The target is a glycoside hydrolase family 13 N-terminal domain-containing protein from Desulfosarcina.

Target sequence: MKPMVWMAVAGCLLIAGCAAHDYRREGRAVTLILRKPDAHEVVLLTSLDRFSPRPAKNISGAWEVTLPATQPFRYFYRIDGVPFVPDCPLKEKDDFGSENCVFDPQL

Starting minibinder sequence: DEEIALIILLLVYEANQRRIRRVQEHIRHVERVLKRQEEELRRNHAQRRRRERRIRLIRQVLEYYQRELRILLIQQIIIIIQIIIVILQ

This is the structural model for those sequences.
Amino acid sequence: MKPMVWMAVAGCLLIAGCAAHDYRREGRAVTLILRKPDAHEVVLLTSLDRFSPRPAKNISGAWEVTLPATQPFRYFYRIDGVPFVPDCPLKEKDDFGSENCVFDPQL
Amino acid sequence: DEEIALIILLLVYEANQRRIRRVQEHIRHVERVLKRQEEELRRNHAQRRRRERRIRLIRQVLEYYQRELRILLIQQIIIIIQIIIVILQ
């Protein structure tokens, strides 16, 4: 009985923490969130500044970057030096066939 | 113990309910955007191909969030079942 209760709690905690990619919109700003607690460094690259590296801030295993939400932009991450494209609502391929996520402020 | 487990499960339930509400609000927003674009397509045929492409992208986004909502609703049912199991033992 009691082990089954704690297995239920553990299972539900895993469910609550499953989303790897998210974003939070606050007026004219958007905060992109990537949950990779095992990463040592996460860098965001966006079309807003021609893909200049932007280090993400680690907040309890979630990596956050806040950007202007006033125009569409393309983005992807680099996790410990390795390019990574999350499961985002909208993707497009670049000229090299690689996928990027797209943020659209109207959507 | 059971009391602590129940508190944790209720917190998980509430967090998931907040996620559900956010996704539902976003779906309603995207639906309003879609409706406006469809009305503009009927009213004004200028740039029809560009507008049809835009509508397809909006529907793709809507389907993404509808899928997320289905997953969250299933998770909520599982959380509720676990809460009932803890109460009944």

All structures and binding changes described here are computed predictions, not measurements.

## Mutant 1: Q89L

Q89L is predicted to be neutral relative to the starting design. Gln89, the binder's C-terminal residue, only grazes the target's Met1 and Val5. Leucine settles against Met1, a reasonable hydrophobic pairing, while binder Ile4 loses its contact with target Trp6. The two changes may offset each other, or both may matter little. The starting design remains the parent.

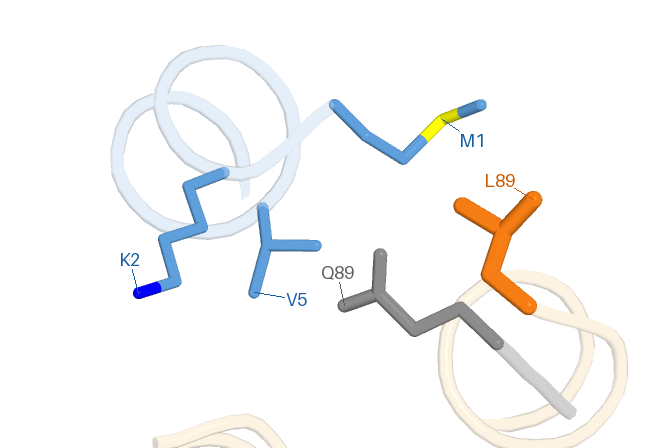
Q89L beside target Met1, Lys2 and Val5, with the old side chain in gray, the new one in orange and target residues in blue. Dashes in these pictures mark polar contacts in a single prediction; the discussion ignores those that don't recur across predictions.

## Mutant 2: Y65W+E68Q

Y65W+E68Q is predicted to strengthen binding. Both positions lie in the binder's second helix. Tyr65 rests on target Pro89, whereas the larger tryptophan ring lies against target Asp22 and Tyr23. In the first helix, binder His26 trades its hydrogen bonds to target Tyr23 and the Leu107 backbone for bonds to Asp22 and the Tyr23 backbone.

Binder Glu68 has no lasting contact, and Gln68 just brushes target Asp87. Broader aromatic packing and the removal of a negative charge near an aspartate are both plausible benefits, but neither mutation can be credited alone. This mutant becomes the parent.

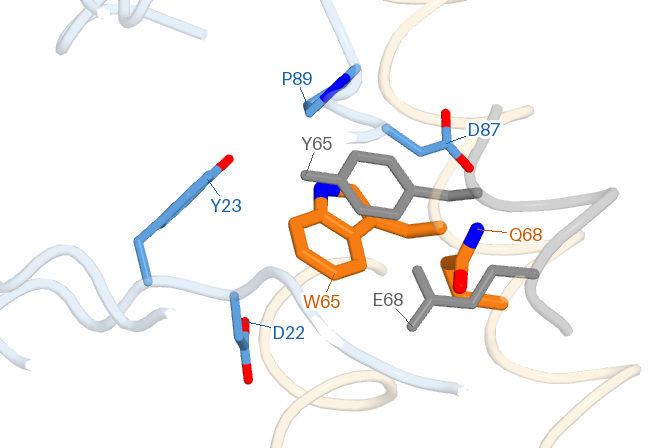
Y65W+E68Q with target Asp22, Tyr23, Asp87 and Pro89.

## Mutant 3: R22H+V61Y

R22H+V61Y scores below the parent. Arg22, in the binder's first helix, forms a salt bridge with target Asp22, though it also lies near the positive Arg24. The shorter, mostly uncharged histidine engages neither. In the second helix, binder Val61 sits against target Pro89 and Leu90. Tyrosine keeps both contacts, reaches Leu107 and hydrogen bonds to Tyr23.

Binder His29 and Gln60 gain bonds to the target backbone, but His26 loses its bonds to target Asp22 and Tyr23. The losses around Asp22 may outweigh the gains, and the pair is not kept.

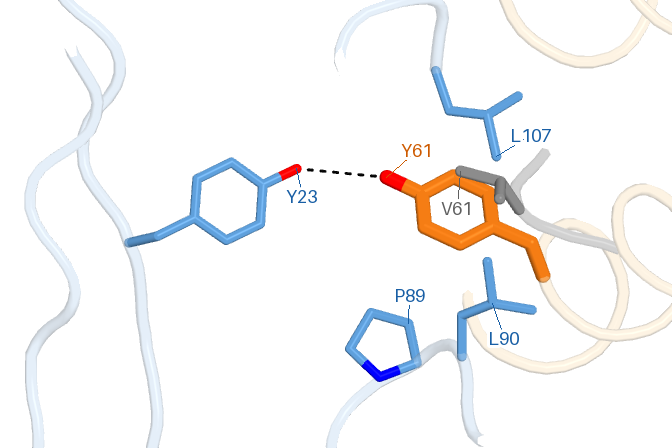
V61Y with target Tyr23, Pro89, Leu90 and Leu107.

## Mutant 4: I58E+Q75H

With I58E+Q75H, computed binding goes down. Both second-helix positions keep their partners, with residue 58 against target Leu107 and residue 75 against target Ile15. However, glutamate puts a charge beside a hydrophobic side chain, and the salt bridge from binder Arg54 to target Asp104 disappears. Glu58 is one helical turn from Arg54 and might compete for it, although a cost from His75 cannot be excluded. Added packing against target Trp6 and Leu107 does not compensate, so the parent stands.

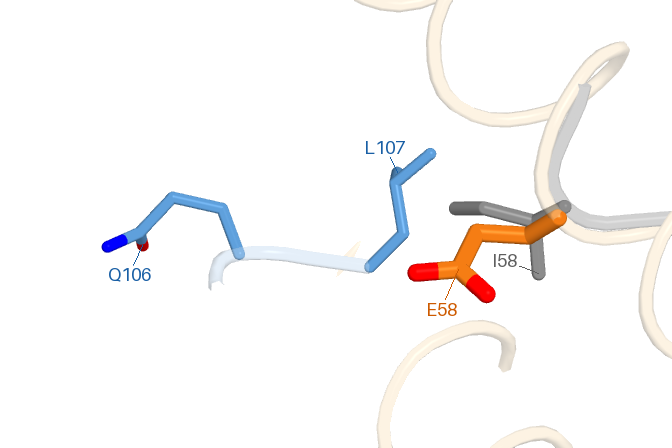
I58E with target Gln106 and Leu107.

## Mutant 5: R19E+Q75L

R19E+Q75L is predicted to be deleterious. Arg19, in the binder's first helix, donates a hydrogen bond to the backbone of target Ala16 and lies along target Arg35 despite their shared charge. Glutamate looks complementary to Arg35, yet it hardly reaches it and cannot donate that hydrogen bond.

Binder Leu75 still meets target Ile15, but other binder contacts slip: Gln60 with the target's Pro89 backbone, Trp65 with Asp22, and Ile79 with Cys12. Either mutation could be responsible, and neither is carried forward.

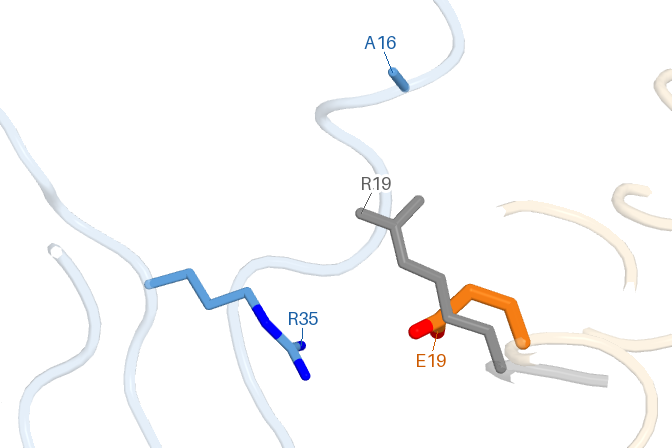
R19E with target Ala16 and Arg35.

## Mutant 6: R19M+Y64G

R19M+Y64G is predicted to weaken binding. Tyr64, in the binder's second helix, covers the target's Asp87, Cys88 and Pro89 and hydrogen bonds to the Asp87 backbone. Glycine leaves only a faint contact with Pro89 and is also a poor helix former. Binder Met19 gives up the bond to target Ala16 and merely skims Ala20 and Arg35.

Binder His29 also loses its contacts with target Arg25 and Leu107, and binder Arg54 its salt bridge to Asp104. Removing the tyrosine ring is a likely cost, though it is not tested alone. The parent is unchanged.

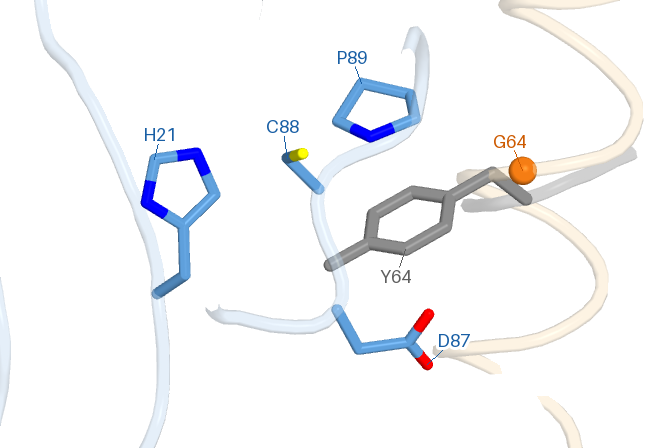
Y64G with target His21, Asp87, Cys88 and Pro89.

## Mutant 7: E2D

E2D leaves computed binding about where it was. In the parent, Glu2 at the start of the binder's first helix makes only glancing contact with target Met1, and aspartate makes similarly slight contact with Val5. The charge is preserved and there seems to be little to lose by shortening the side chain. Glu2 stays.

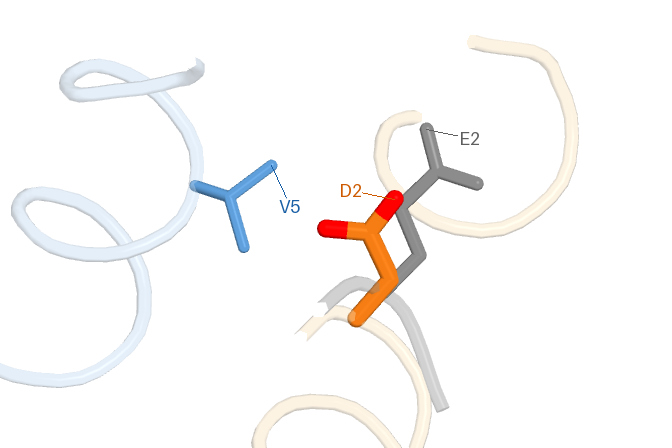
E2D with target Val5.

## Mutant 8: Q60R

Q60R scores about level with the parent. Gln60, in the binder's second helix, hydrogen bonds to the backbone of target Pro89 and leans on Leu90. Arginine holds neither contact, while binder Leu57 picks up target Leu107. Either the glutamine contributes little or the new packing makes up for it. The mutation is not adopted.

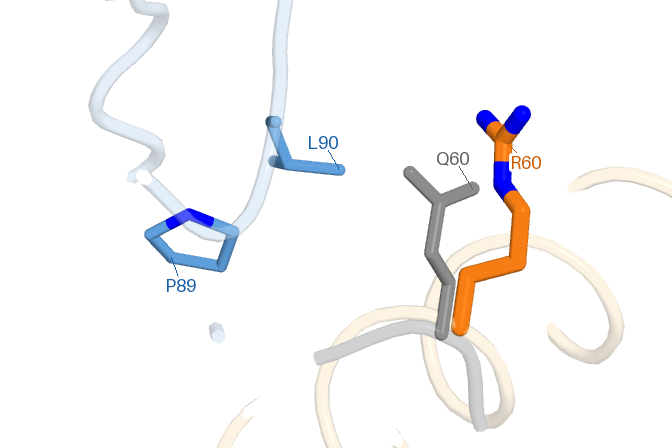
Q60R with target Pro89 and Leu90.

## Mutant 9: H26R+W65L

H26R+W65L is predicted to diminish binding sharply. These binder positions approach target Asp22 and Tyr23 from different helices. Arg26 still lies against Tyr23 and hydrogen bonds to it, but lacks the histidine's bonds to Asp22 and the Tyr23 backbone. Leu65, much smaller than tryptophan, falls out of contact with the target.

Binder His29 also shifts from target Arg25 and Leu107 to the Gln106 backbone. The size of the drop suggests that the patch around Asp22 and Tyr23 is central to the interface, without showing which mutation costs more. Both are discarded.

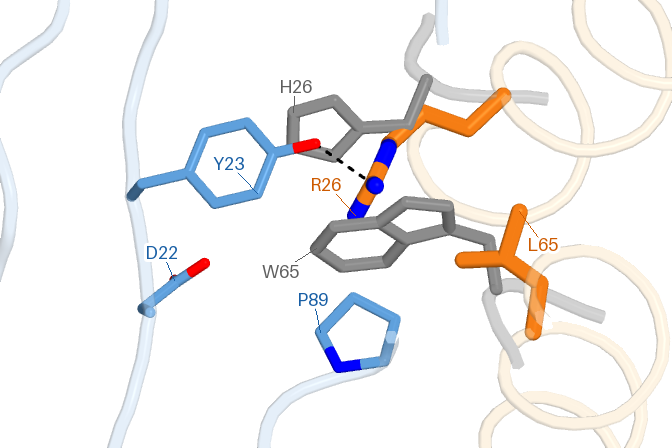
H26R+W65L with target Asp22, Tyr23 and Pro89.

## Mutant 10: E63R

E63R is predicted to be neutral. Although position 63 neighbors Tyr64 in the binder's second helix, neither glutamate nor arginine there engages the target. That probably explains why a full charge reversal is tolerated. The parent keeps Glu63.

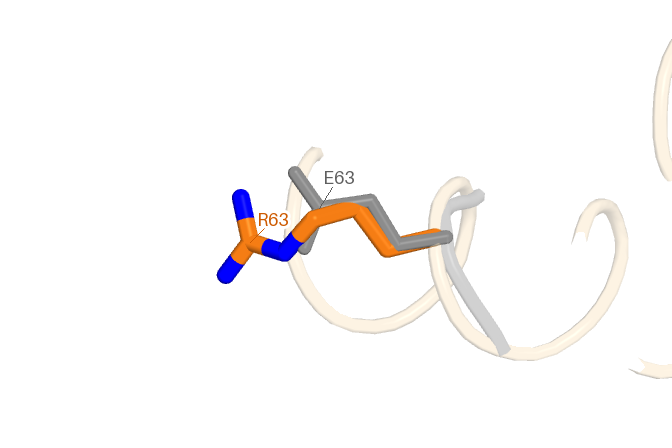
E63R, with no target residue near enough to be drawn.

## Mutant 11: I58S

I58S is predicted to boost binding. Binder Ile58 presses against target Leu107, and the smaller serine only brushes it. With that bulk removed, neighboring binder Leu57 comes into contact with Leu107, and binder Trp65 gains a hydrogen bond to target Tyr23.

A small, uncharged side chain may let the surrounding residues fit the target better. Unlike the mutant containing Glu58, this one also preserves the salt bridge between binder Arg54 and target Asp104. It becomes the parent, now carrying I58S+Y65W+E68Q.

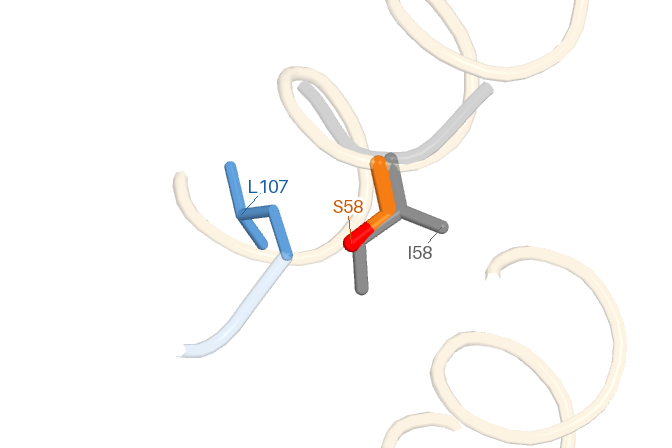
I58S with target Leu107.

## Mutant 12: L11A+E25G

L11A+E25G makes no appreciable difference to computed binding. Both positions are in the binder's first helix and stay clear of the target before and after mutation, so trimming them removes no interface contact. The pair is not carried forward.

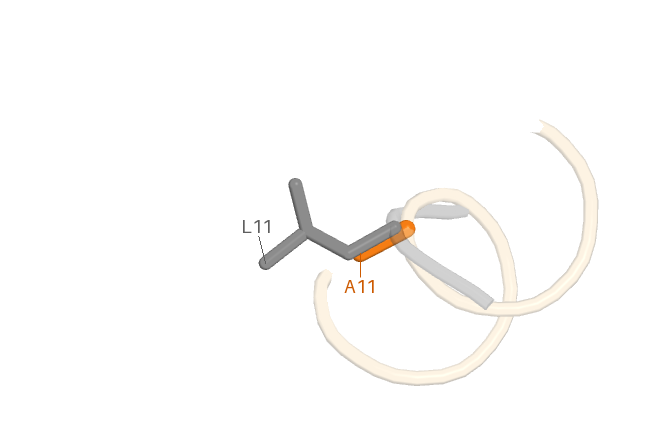
L11A, with no target residue close enough to show.

## Mutant 13: E25G

E25G alone also scores on a par with the parent. Binder position 25 remains out of contact, and a new hydrogen bond from binder Arg19 to the backbone of target Cys18 brings no evident benefit. Glycine generally destabilizes helices, so its tolerance here is no reason to favor it. Glu25 is retained.

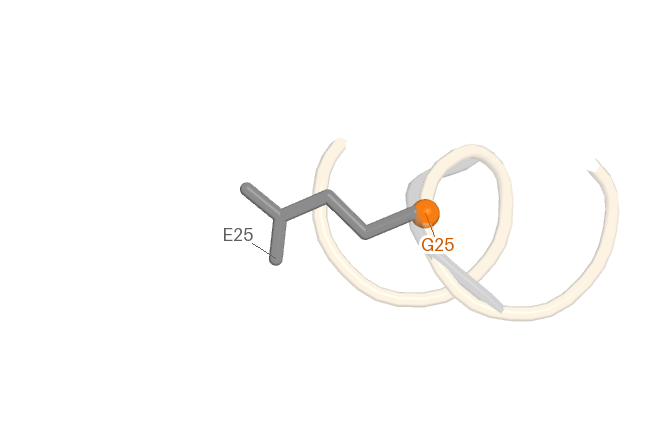
E25G, with no target residue within drawing distance.

## Mutant 14: Q24E+E63R

For Q24E+E63R, computed binding holds steady. The mutations add a negative charge to the binder's first helix and reverse one on the second, but none of the old or new side chains engages the target. This agrees with the result for E63R alone, and the parent stands.

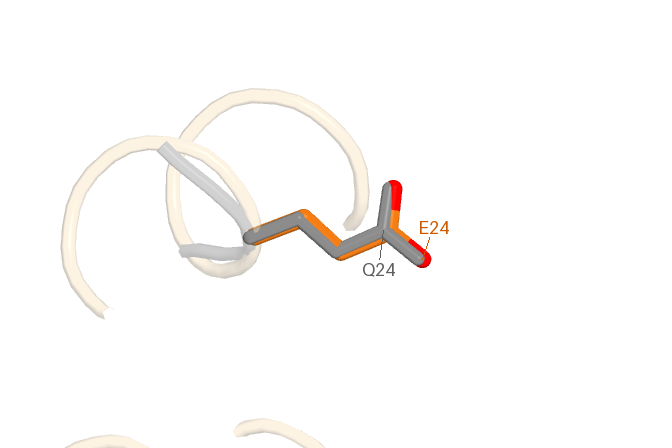
Q24E, with no target residue near enough to appear.

## Mutant 15: Q60R+L73R

Q60R+L73R is predicted to be neutral. This time binder Arg60 keeps the contact with target Leu90, though it again lacks the bond to the Pro89 backbone. Position 73, farther along the second helix, is off the interface as either residue. Binder Arg67 loses its salt bridge to target Asp87 with no net predicted cost, which suggests that this bridge is dispensable here. Neither mutation is kept.

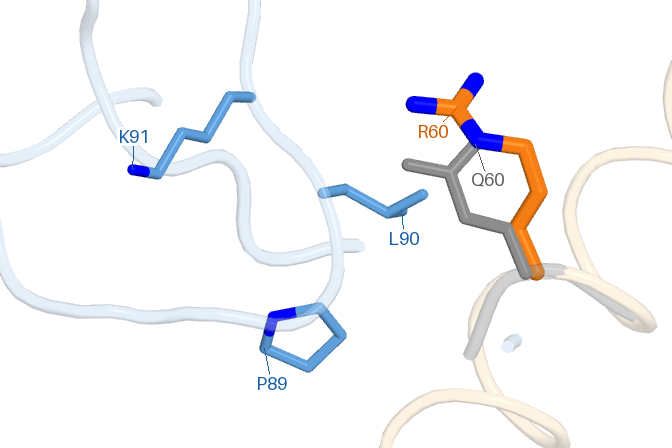
Q60R with target Pro89, Leu90 and Lys91.

## Mutant 16: N44D+Q60R

N44D+Q60R scores about the same as the parent. Binder position 44 lies in the loop between the helices, where neither asparagine nor aspartate holds a target contact. Binder Arg60 again rests on target Leu90 without bonding to Pro89. The repeated neutral outcomes imply that this hydrogen bond is not essential. The parent is unchanged.

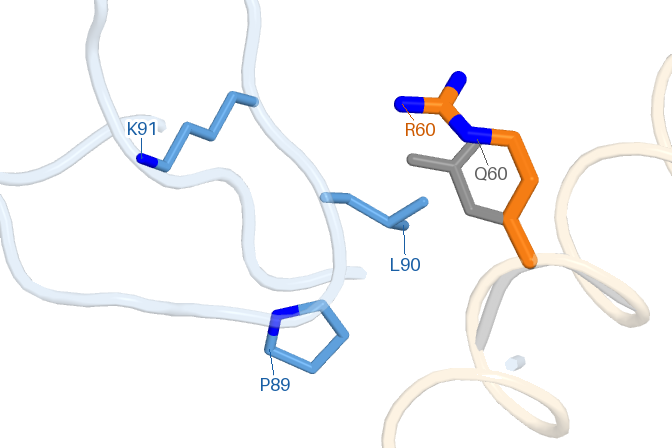
Q60R alongside target Pro89, Leu90 and Lys91.

## Mutant 17: Q76R

Q76R is predicted neither to strengthen nor to weaken binding. Binder Gln75 meets target Ile15, but the adjacent position 76 has no lasting partner as glutamine or arginine. Near the end of the same helix, binder Val86 loses contact with target Val5 at no apparent cost. Gln76 stays.

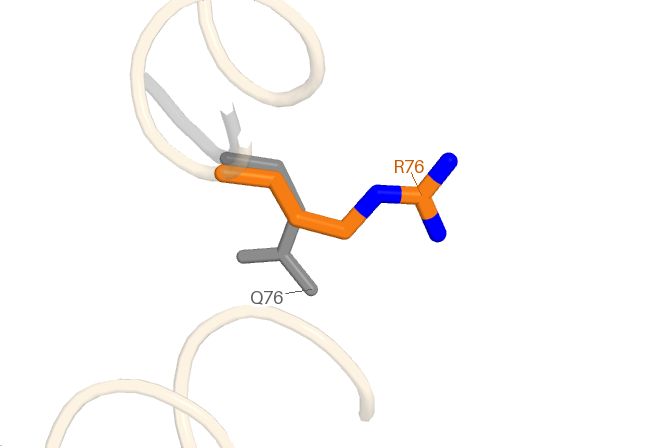
Q76R, with no target residue close enough to be included.

## Mutant 18: S58P

S58P scores far below the parent. Proline makes fuller contact with target Leu107 than serine does, but binder Arg54 loses both its salt bridge to Asp104 and its own contact with Leu107. Proline lacks the backbone NH that would normally bond to residue 54, one turn earlier, so it probably distorts the second helix and displaces the arginine. Ser58 is retained.

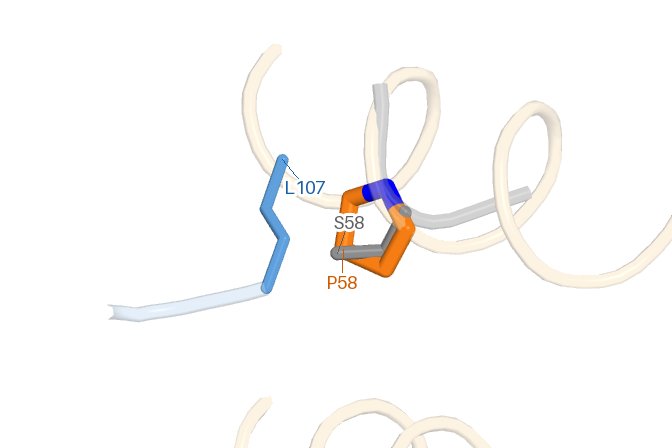
S58P with target Leu107.

## What the target wants from a binder

The best design is mutant 11, which carries I58S+Y65W+E68Q. It scores far above the starting design, and its interface is predicted with confidence.

Final sequence: DEEIALIILLLVYEANQRRIRRVQEHIRHVERVLKRQEEELRRNHAQRRRRERRIRLSRQVLEYWQRQLRILLIQQIIIIIQIIIVILQ

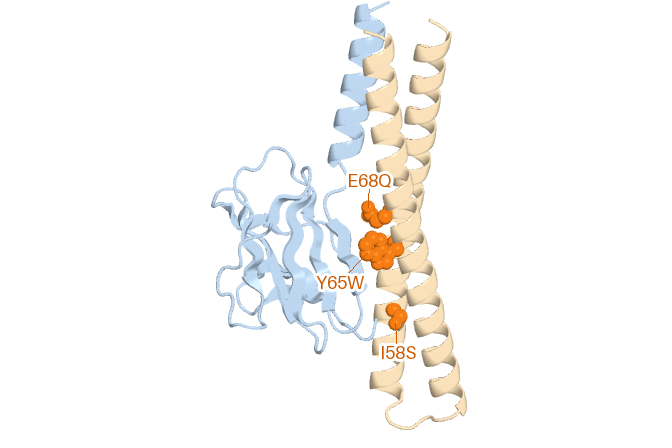
The whole final complex, with the target in pale blue, the binder in pale orange and the side chains that differ from the start as orange spheres.

The predictions favor a binder that holds the target's Asp22 and Tyr23 with both helices. That calls for a large aromatic at binder position 65, here tryptophan, with His26 supplying hydrogen bonds and Arg22 a salt bridge. Against the target's stretch from Asp87 to Leu90, they favor the binder's aromatic Tyr64 and compact Val61, with an uncharged Gln68 nearby. These preferences come from paired mutations, so the individual contributions remain uncertain.

Beside target Leu107, single mutations favor serine at binder position 58 over isoleucine and, by a wide margin, over proline. Binder Leu57 then provides hydrophobic contact, and Arg54 pairs with target Asp104. Every mutant that loses this salt bridge is predicted to bind more weakly. Binder Arg19 and Gln75 are also worth keeping, since each pair that replaces either scores below its parent. The binder's Ile8, Leu9, Val12, Ile78, Ile79 and Gln82 line the target's hydrophobic N-terminal helix, but their importance is untested.

The predictions argue against proline at binder position 58 and, less certainly, against an acid there, smaller side chains at 64 or 65, and added bulk at 61. The substitutions tried at binder positions 2, 11, 24, 25, 44, 60, 63, 73, 76 and 89 are tolerated but offer no predicted gain.